# Mutating a nanobody against a MoaD/ThiS family protein

The target was a MoaD/ThiS family protein from Pseudomonadota.

Target sequence: MAHIELPSQLSSLVPAQTCFEITASNLKEVFEQIDEIAPMVRSQIFDSTGAIRQFVGLFLDEHQIHEIGHGMQPVRENSRVVIMMAVAGG

Starting nanobody, numbered sequentially: EVQLQASGGGLVQAGGSLRLSCAASGRTFSILAMAWFRQAPGKEREFVTAIKRKDGSTSYTDSVKGRFTISRDNAKNTVYLEMNSLKPEDTAVYYCATATVLFRGWEGDERLYNYWGQGTQVTVSS

In silico complex, binder last:
Amino acid sequence: MAHIELPSQLSSLVPAQTCFEITASNLKEVFEQIDEIAPMVRSQIFDSTGAIRQFVGLFLDEHQIHEIGHGMQPVRENSRVVIMMAVAGG
Amino acid sequence: EVQLQASGGGLVQAGGSLRLSCAASGRTFSILAMAWFRQAPGKEREFVTAIKRKDGSTSYTDSVKGRFTISRDNAKNTVYLEMNSLKPEDTAVYYCATATVLFRGWEGDERLYNYWGQGTQVTVSS
């Protein structure tokens, strides 16, 4: 299973906790699975063109993903996907 | 998406047995847990039992421990609820549910299950 960590700023958009587990083989599937339980999260991470928003960091196994593209980056058993949101001025 | 078909309900005498089935179809690879809930007339829906896909661990509500057994057939993407020593208070519509995302505390919280079957009626006569 892949481990997902969303920033606390998004806690109102998820049904329980901002850390949870899913089954996925790539980043495309990660966000598709998140859509099923928290459909408002995608627009907080990506803009209307699909680019990662300026103050958002997306990390796969501690490596920052600067462009998701088609989302084919591989996700393995026990991979960690971490989304961080910067605080303005801080 | 996941579709769930529950079956096996019916009328049974107190002390009797029934076996419920819940077959999953669609994106079954994403299922991480399956559960049974039940709703008696005029009552809130309540957790009965769950089984985790990865390790097969199970959880039961206290009122059914020792009488009900959940099991899974991985090849058929089906879970079963074997109900023994049935009591009139077990009368309810039994719903199966799946979770494709695992949160802490997932077992008994119906809000954490994202796909639900239509239910099957179990009636236990005295």

All structures and binding effects described here were computed, not measured, and remain predictions however plausible they seem.

## Design 1: R53W/L102K

R53W/L102K was predicted to be detrimental to binding relative to the starting nanobody, which remained the baseline. In the binder's CDR3, Leu102 had rested against target Met1 and formed a backbone-to-backbone hydrogen bond with target Glu21. Lysine kept both and added a salt bridge to Glu21, while position 53 in CDR2 made no lasting contact as either residue.

Elsewhere, binder Leu32, Lys54 and Thr100 lost contact with target Ile22, Glu77 and Glu36, respectively. Those losses may have outweighed the new charge pair.

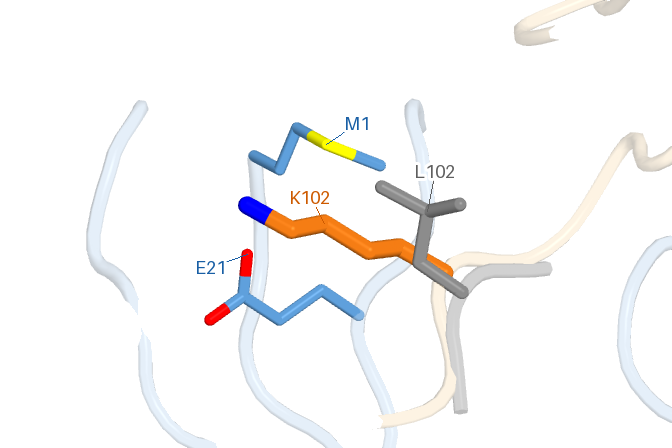
L102K beside target Met1 and Glu21, with the old side chain in gray, the new one in orange and target residues in blue. These views use one predicted model apiece and draw its polar contacts as dashes; the text follows the consensus of the predictions, so the two can differ.

## Design 2: S30K/L102K

With S30K/L102K, predicted affinity worsened, and the baseline stood. Binder Ser30 in CDR1 had only grazed target Gln33. Lysines seem reasonable for an acidic surface, but the complex could not be modelled reliably, so no new contacts explained the decline.

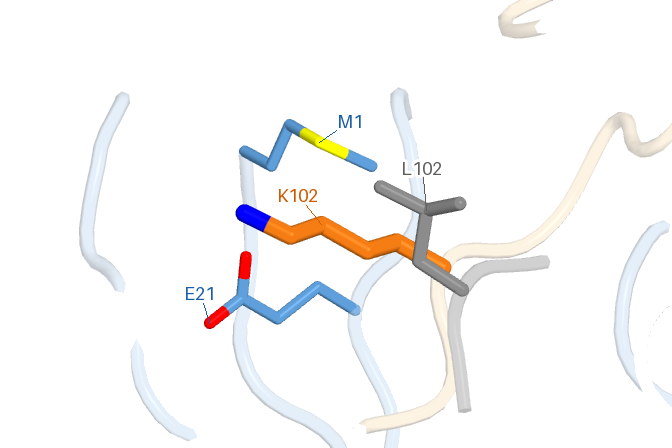
L102K with target Met1 and Glu21.

## Design 3: L32F/R111E

In the presence of L32F/R111E, modelled binding appeared greatly diminished, and the pair was dropped. Binder Leu32 in CDR1 had lain against target Met1 and Ile22, whereas Arg111 in CDR3 had no stable partner. The variant's placement was uncertain, leaving open whether the larger ring or the charge reversal was responsible.

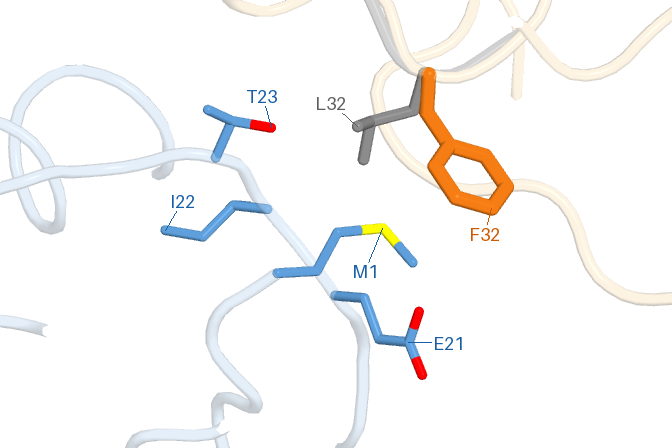
L32F, overlaid on the earlier design's pose, with target Met1, Glu21, Ile22 and Thr23.

## Design 4: S30K/N114Q

The S30K/N114Q binder was predicted to outperform the baseline, and replaced it. Where serine had hardly reached the target, binder Lys30 lay along Gln33 and formed a salt bridge with Glu36, both on a target helix. Gln114 in CDR3 kept asparagine's contact with target Ile37, which binder Phe103 now touched too.

Binder Arg27 and Thr100 gave up their bonds to Glu36. A long, positive side chain plausibly suited this acidic helix, although the two mutations shared the result.

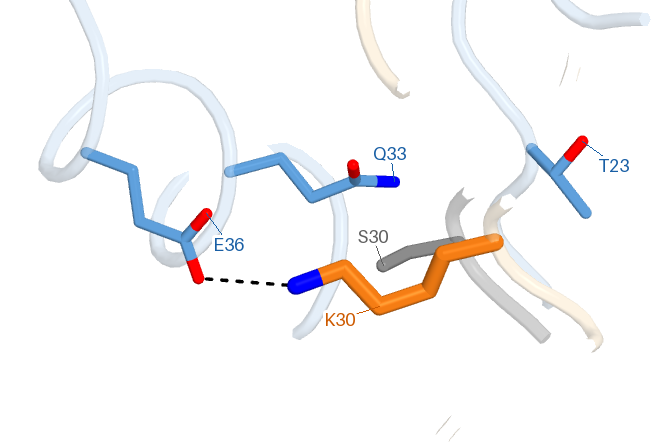
S30K with target Thr23, Gln33 and Glu36.

## Design 5: K54S/R104L

The binder with K54S/R104L was expected to bind less avidly than the baseline and was set aside. Serine, short and uncharged, lost the salt bridge from binder Lys54 in CDR2 to target Glu77. In CDR3, Leu104 retained arginine's hydrogen bond to target Gln17, which ran through the binder's backbone. The missing salt bridge was therefore the more visible suspect.

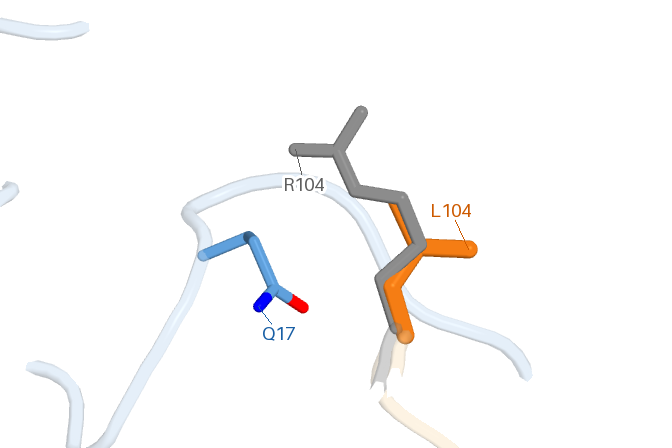
R104L with target Gln17.

## Design 6: R104Q

R104Q alone was likely to be highly detrimental to binding, so arginine stayed. The backbone hydrogen bond from binder position 104 to target Gln17 survived, and the contacts did not explain the large drop. Keeping a backbone bond evidently did not make the side chain freely replaceable.

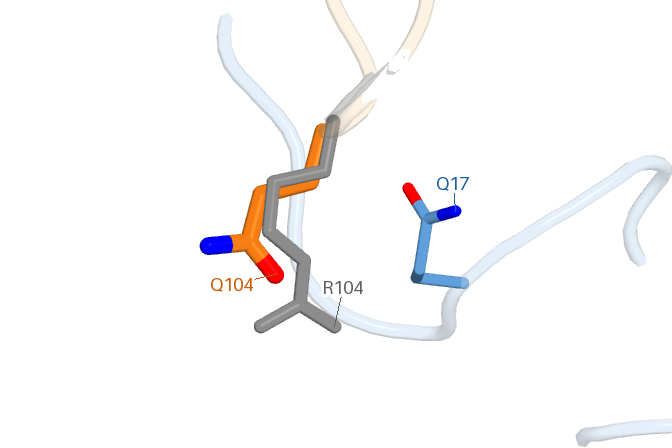
R104Q with target Gln17.

## Design 7: V101R/R104H

With V101R/R104H, computed affinity worsened sharply, and neither mutation was kept. Binder Val101 in CDR3 had nestled among target Phe20, Ile22 and Ile37, a hydrophobic patch between strand and helix. Burying a long, charged arginine there would probably be costly. However, no dependable complex emerged, and histidine at 104, beside target Gln17, may also have contributed.

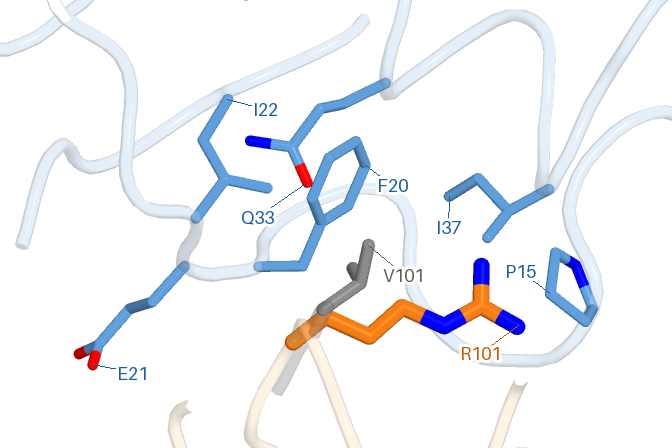
V101R, overlaid on the earlier design's pose, with target Pro15, Phe20, Glu21, Ile22, Gln33 and Ile37.

## Design 8: L102K/F103W/L112I

With L102K/F103W/L112I present, predicted binding appeared much weaker, and the baseline held. All three positions lay in CDR3. Binder Leu102 had bonded to the backbone of target Glu21, Leu112 had touched target Ala16, and Phe103 had covered target Pro15, Ala16, Gln17, Phe20 and Ile37. Tryptophan may have been too bulky for that site, but the variant could not be placed reliably and no mutation could be singled out.

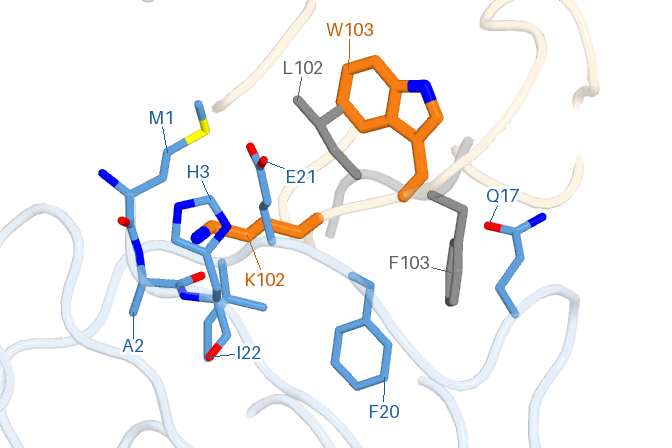
F103W and L102K, overlaid on the earlier design's pose, with target Met1, Ala2, His3, Gln17, Phe20, Glu21 and Ile22.

## Design 9: L32F/L102K/G105N

The L32F/L102K/G105N binder outperformed the baseline in the prediction, and all three mutations were carried forward. Binder Phe32 kept leucine's contact with target Met1 but lost Ile22. Lys102 preserved the backbone bond to target Glu21 and leaned against Met1 and Glu21, without a salt bridge. Position 105 in CDR3 had no steady partner before or after.

In CDR1, binder Arg27 gained a salt bridge to target Glu32, and Phe29 met target Glu29. Both L32F and L102K had appeared in poorer designs, so their effects seemed to depend on the accompanying residues.

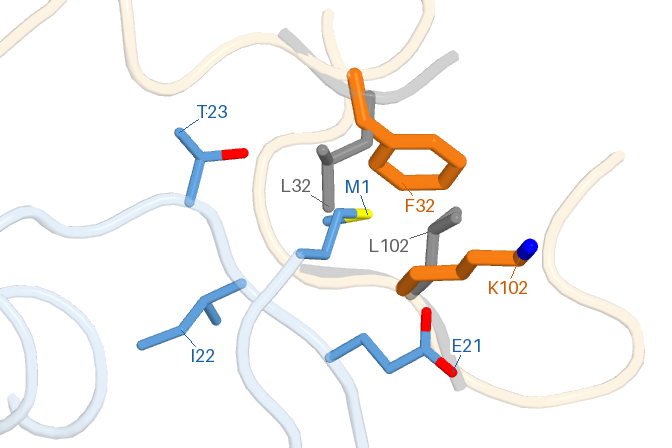
L102K and L32F with target Met1, Glu21, Ile22 and Thr23.

## Design 10: L112I

The binder with L112I was expected to bind far less avidly than the baseline, so leucine was retained. Binder Leu112 had sat against target Pro15 and Ala16, and isoleucine lost both. Branching closer to the backbone may have given it the wrong shape to reach this loop.

Binder Arg111 now touched Pro15 and hydrogen-bonded to its backbone, but Arg27, Phe29 and Lys54 parted from target Glu32, Glu29 and Glu77. Even this conservative swap altered contacts across the interface.

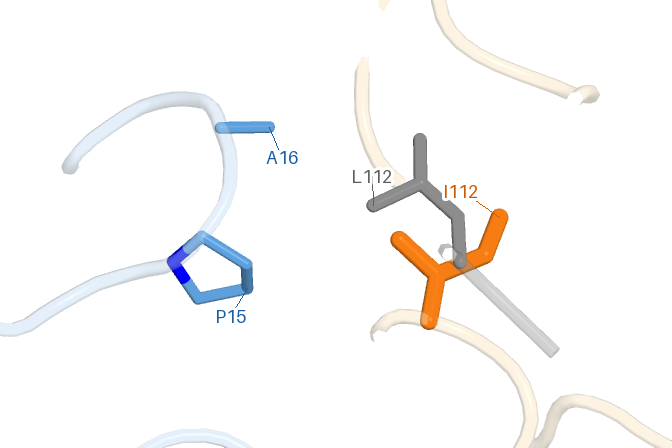
L112I with target Pro15 and Ala16.

## Design 11: F29Y/F103I

F29Y/F103I was likely to be strongly detrimental to binding and was discarded. Tyrosine added a hydroxyl to the binder ring that had touched target Glu29. Isoleucine removed the broad, flat Phe103 ring from the target's Pro15–Gln17 loop and Phe20. The latter seemed the greater disturbance, though the model was too uncertain to confirm it.

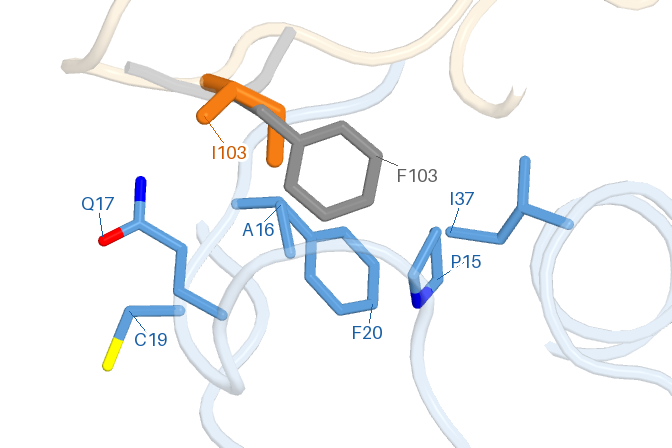
F103I with target Pro15, Ala16, Gln17, Cys19, Phe20 and Ile37.

## Design 12: T100L/F103V

With T100L/F103V, predicted affinity fell steeply, leaving the baseline unchanged. Binder Thr100 in CDR3 had only skimmed target Met1, Glu21, Ile22, Gln33 and Glu36. No trustworthy arrangement was found for the variant. Leucine could have crowded that spot, while valine probably left much of the Phe103 site empty.

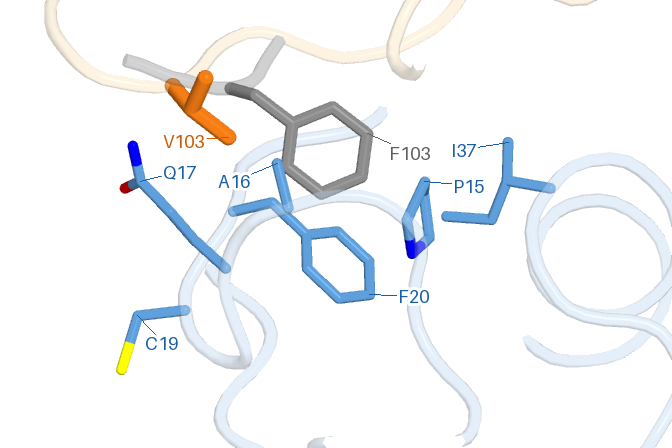
F103V with target Pro15, Ala16, Gln17, Cys19, Phe20 and Ile37.

## Design 13: A99V

In the presence of A99V, modelled binding appeared enhanced, and this design became the baseline. Neither alanine nor valine at this CDR3 position made a steady target contact, and binder Phe29 even lost its contact with target Glu29. The contacts thus did not account for the gain. Valine may have supported the loop from within the binder, but that was conjecture.

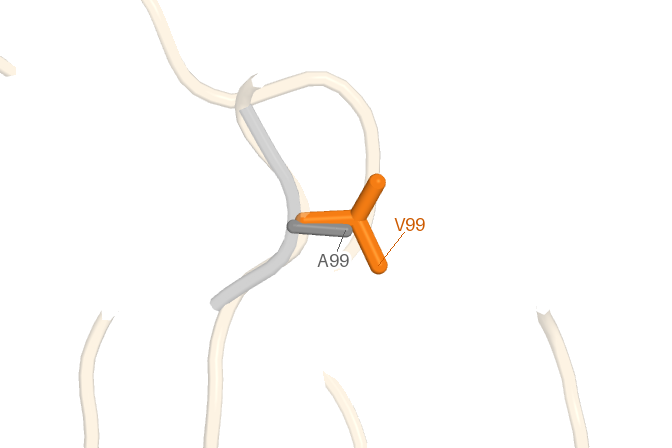
A99V, with no target residue near enough to draw.

## Design 14: F32L/F103S

The F32L/F103S binder was predicted to underperform the baseline by a wide margin and was not kept. F32L restored the binder's original residue beside target Met1, while F103S put a small polar group where a ring had covered target Pro15, Ala16, Gln17 and Phe20. The complex was poorly defined, but losing that hydrophobic cover was a plausible cause.

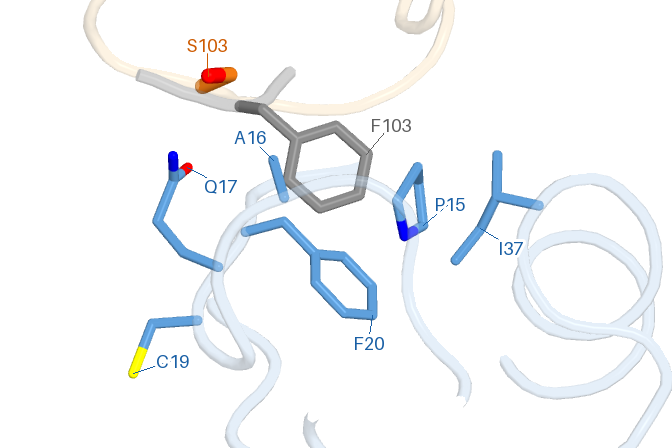
F103S, overlaid on the earlier design's pose, with target Pro15, Ala16, Gln17, Cys19, Phe20 and Ile37.

## Design 15: F103L/R111K/L112M

The binder with F103L/R111K/L112M was expected to bind much less avidly, so the baseline stayed. Binder Leu103 still reached target Gln17 and Phe20 but lost Pro15 and Ala16. Met112 lost the same pair and merely brushed Gln17, and Lys111 gave up arginine's slight contact with Pro15.

Binder Thr100 gained a hydrogen bond to target Glu36, Val101 a contact with Gln33, and Lys102 a salt bridge to Glu21. These additions apparently could not compensate for uncovering Pro15 and Ala16.

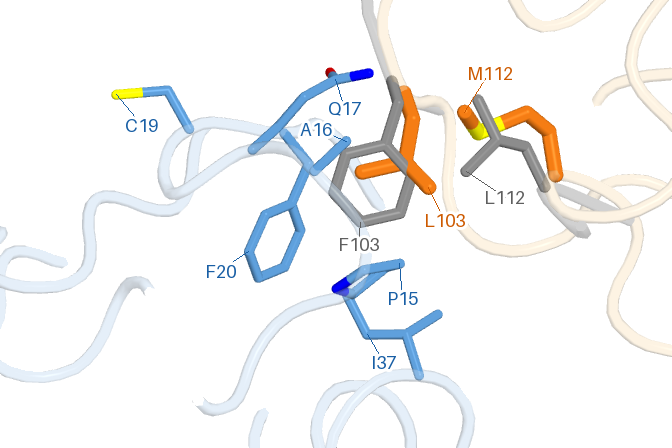
F103L and L112M with target Pro15, Ala16, Gln17, Cys19, Phe20 and Ile37.

## Design 16: R104L

R104L was likely to be about neutral for binding, and the baseline kept arginine. Like arginine, binder Leu104 lay against target Gln17 and hydrogen-bonded to it through the backbone. Positive charge therefore seemed dispensable here, although glutamine had fared badly in an earlier background. The result also suggested, without proving, that K54S caused the decline in design 5.

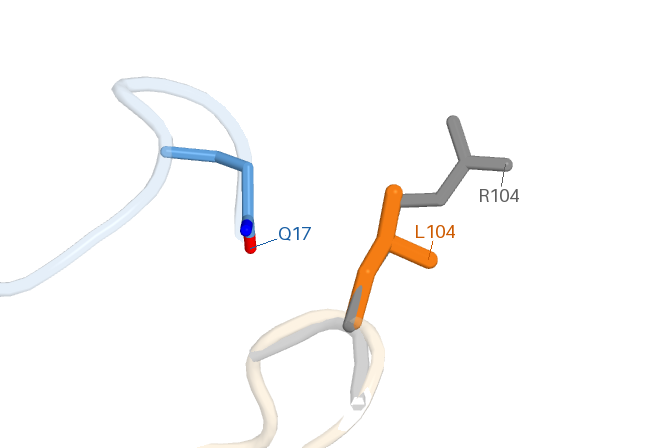
R104L with target Gln17.

## Design 17: F103L/R104N

With F103L/R104N, computed affinity worsened greatly, and the pair was dropped. Binder Phe103 and Arg104 had together held the target's Gln17 region, and the variant gave no credible complex to compare. Both mutations echoed earlier poor designs, with a smaller residue at 103 and a neutral amide at 104, so either could have mattered.

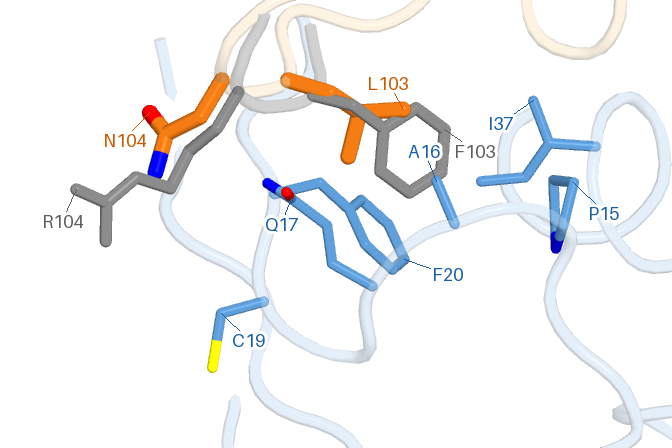
F103L and R104N with target Pro15, Ala16, Gln17, Cys19, Phe20 and Ile37.

## Design 18: K30D/T100L

With K30D/T100L present, predicted binding appeared severely diminished, and the baseline was retained. Binder Asp30 touched target Thr23 but lost lysine's contact with Gln33 and its salt bridge to Glu36. Leu100 made only glancing contacts, as threonine had, and no longer reached Glu36.

Binder Glu1, in the framework, was no longer close to the like-charged Glu36, but any relief was insufficient. Reversing a charge beside an acidic helix was the likelier cause, although T100L was never tested alone.

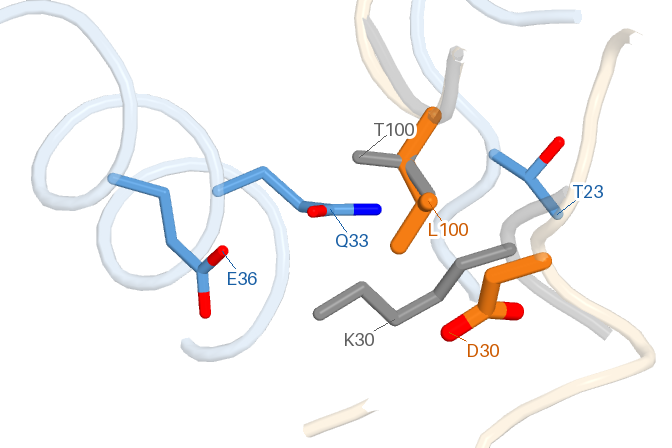
T100L and K30D with target Thr23, Gln33 and Glu36.

## What the target wants from a binder

The best design overall was design 13, carrying S30K/L32F/A99V/L102K/G105N/N114Q. Its interface was modelled with confidence, and it was predicted to bind far better than the starting nanobody.

Final sequence: EVQLQASGGGLVQAGGSLRLSCAASGRTFKIFAMAWFRQAPGKEREFVTAIKRKDGSTSYTDSVKGRFTISRDNAKNTVYLEMNSLKPEDTAVYYCATVTVKFRNWEGDERLYQYWGQGTQVTVSS

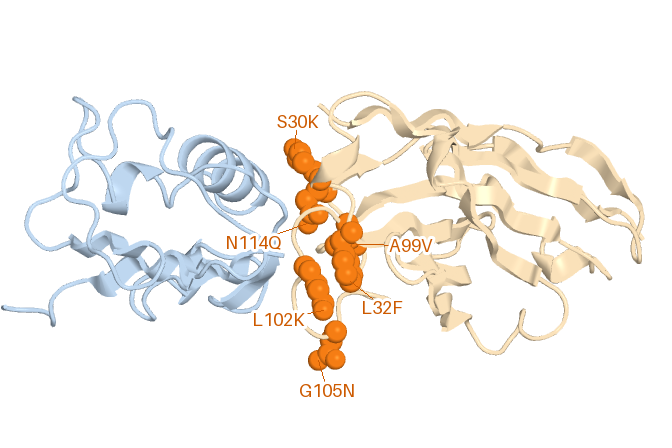
The whole final complex, with the target in pale blue, the binder in pale orange and side chains that differ from the start as orange spheres.

The predictions favored a closely fitted hydrophobic CDR3. Binder Val101 sat against target Phe20, Ile22 and Ile37, Phe103 covered the Pro15–Gln17 loop and Phe20, and Leu112 met Pro15 and Ala16. Every design that replaced one of these fared far worse, though only L112I was tested alone. Binder positions 102 and 104 supplied backbone hydrogen bonds to target Glu21 and Gln17, with arginine or leucine tolerated at 104. Valine was preferred to alanine at 99 despite making no steady contact.

Around this core, the predictions favored positive and polar groups facing the target's acidic helix: binder Arg27 paired with Glu32, Lys30 with Glu36, and Tyr115 hydrogen-bonded to Glu36. Binder Phe32 and Lys102 against target Met1, and Gln114 against Ile37, completed the interface, though each arrived alongside other mutations.

The models argued against charge at binder position 101, acid at 30, glutamine at 104, reshaping Phe103 or Leu112, and trading coverage of the target's Pro15 and Ala16 for polar contacts elsewhere.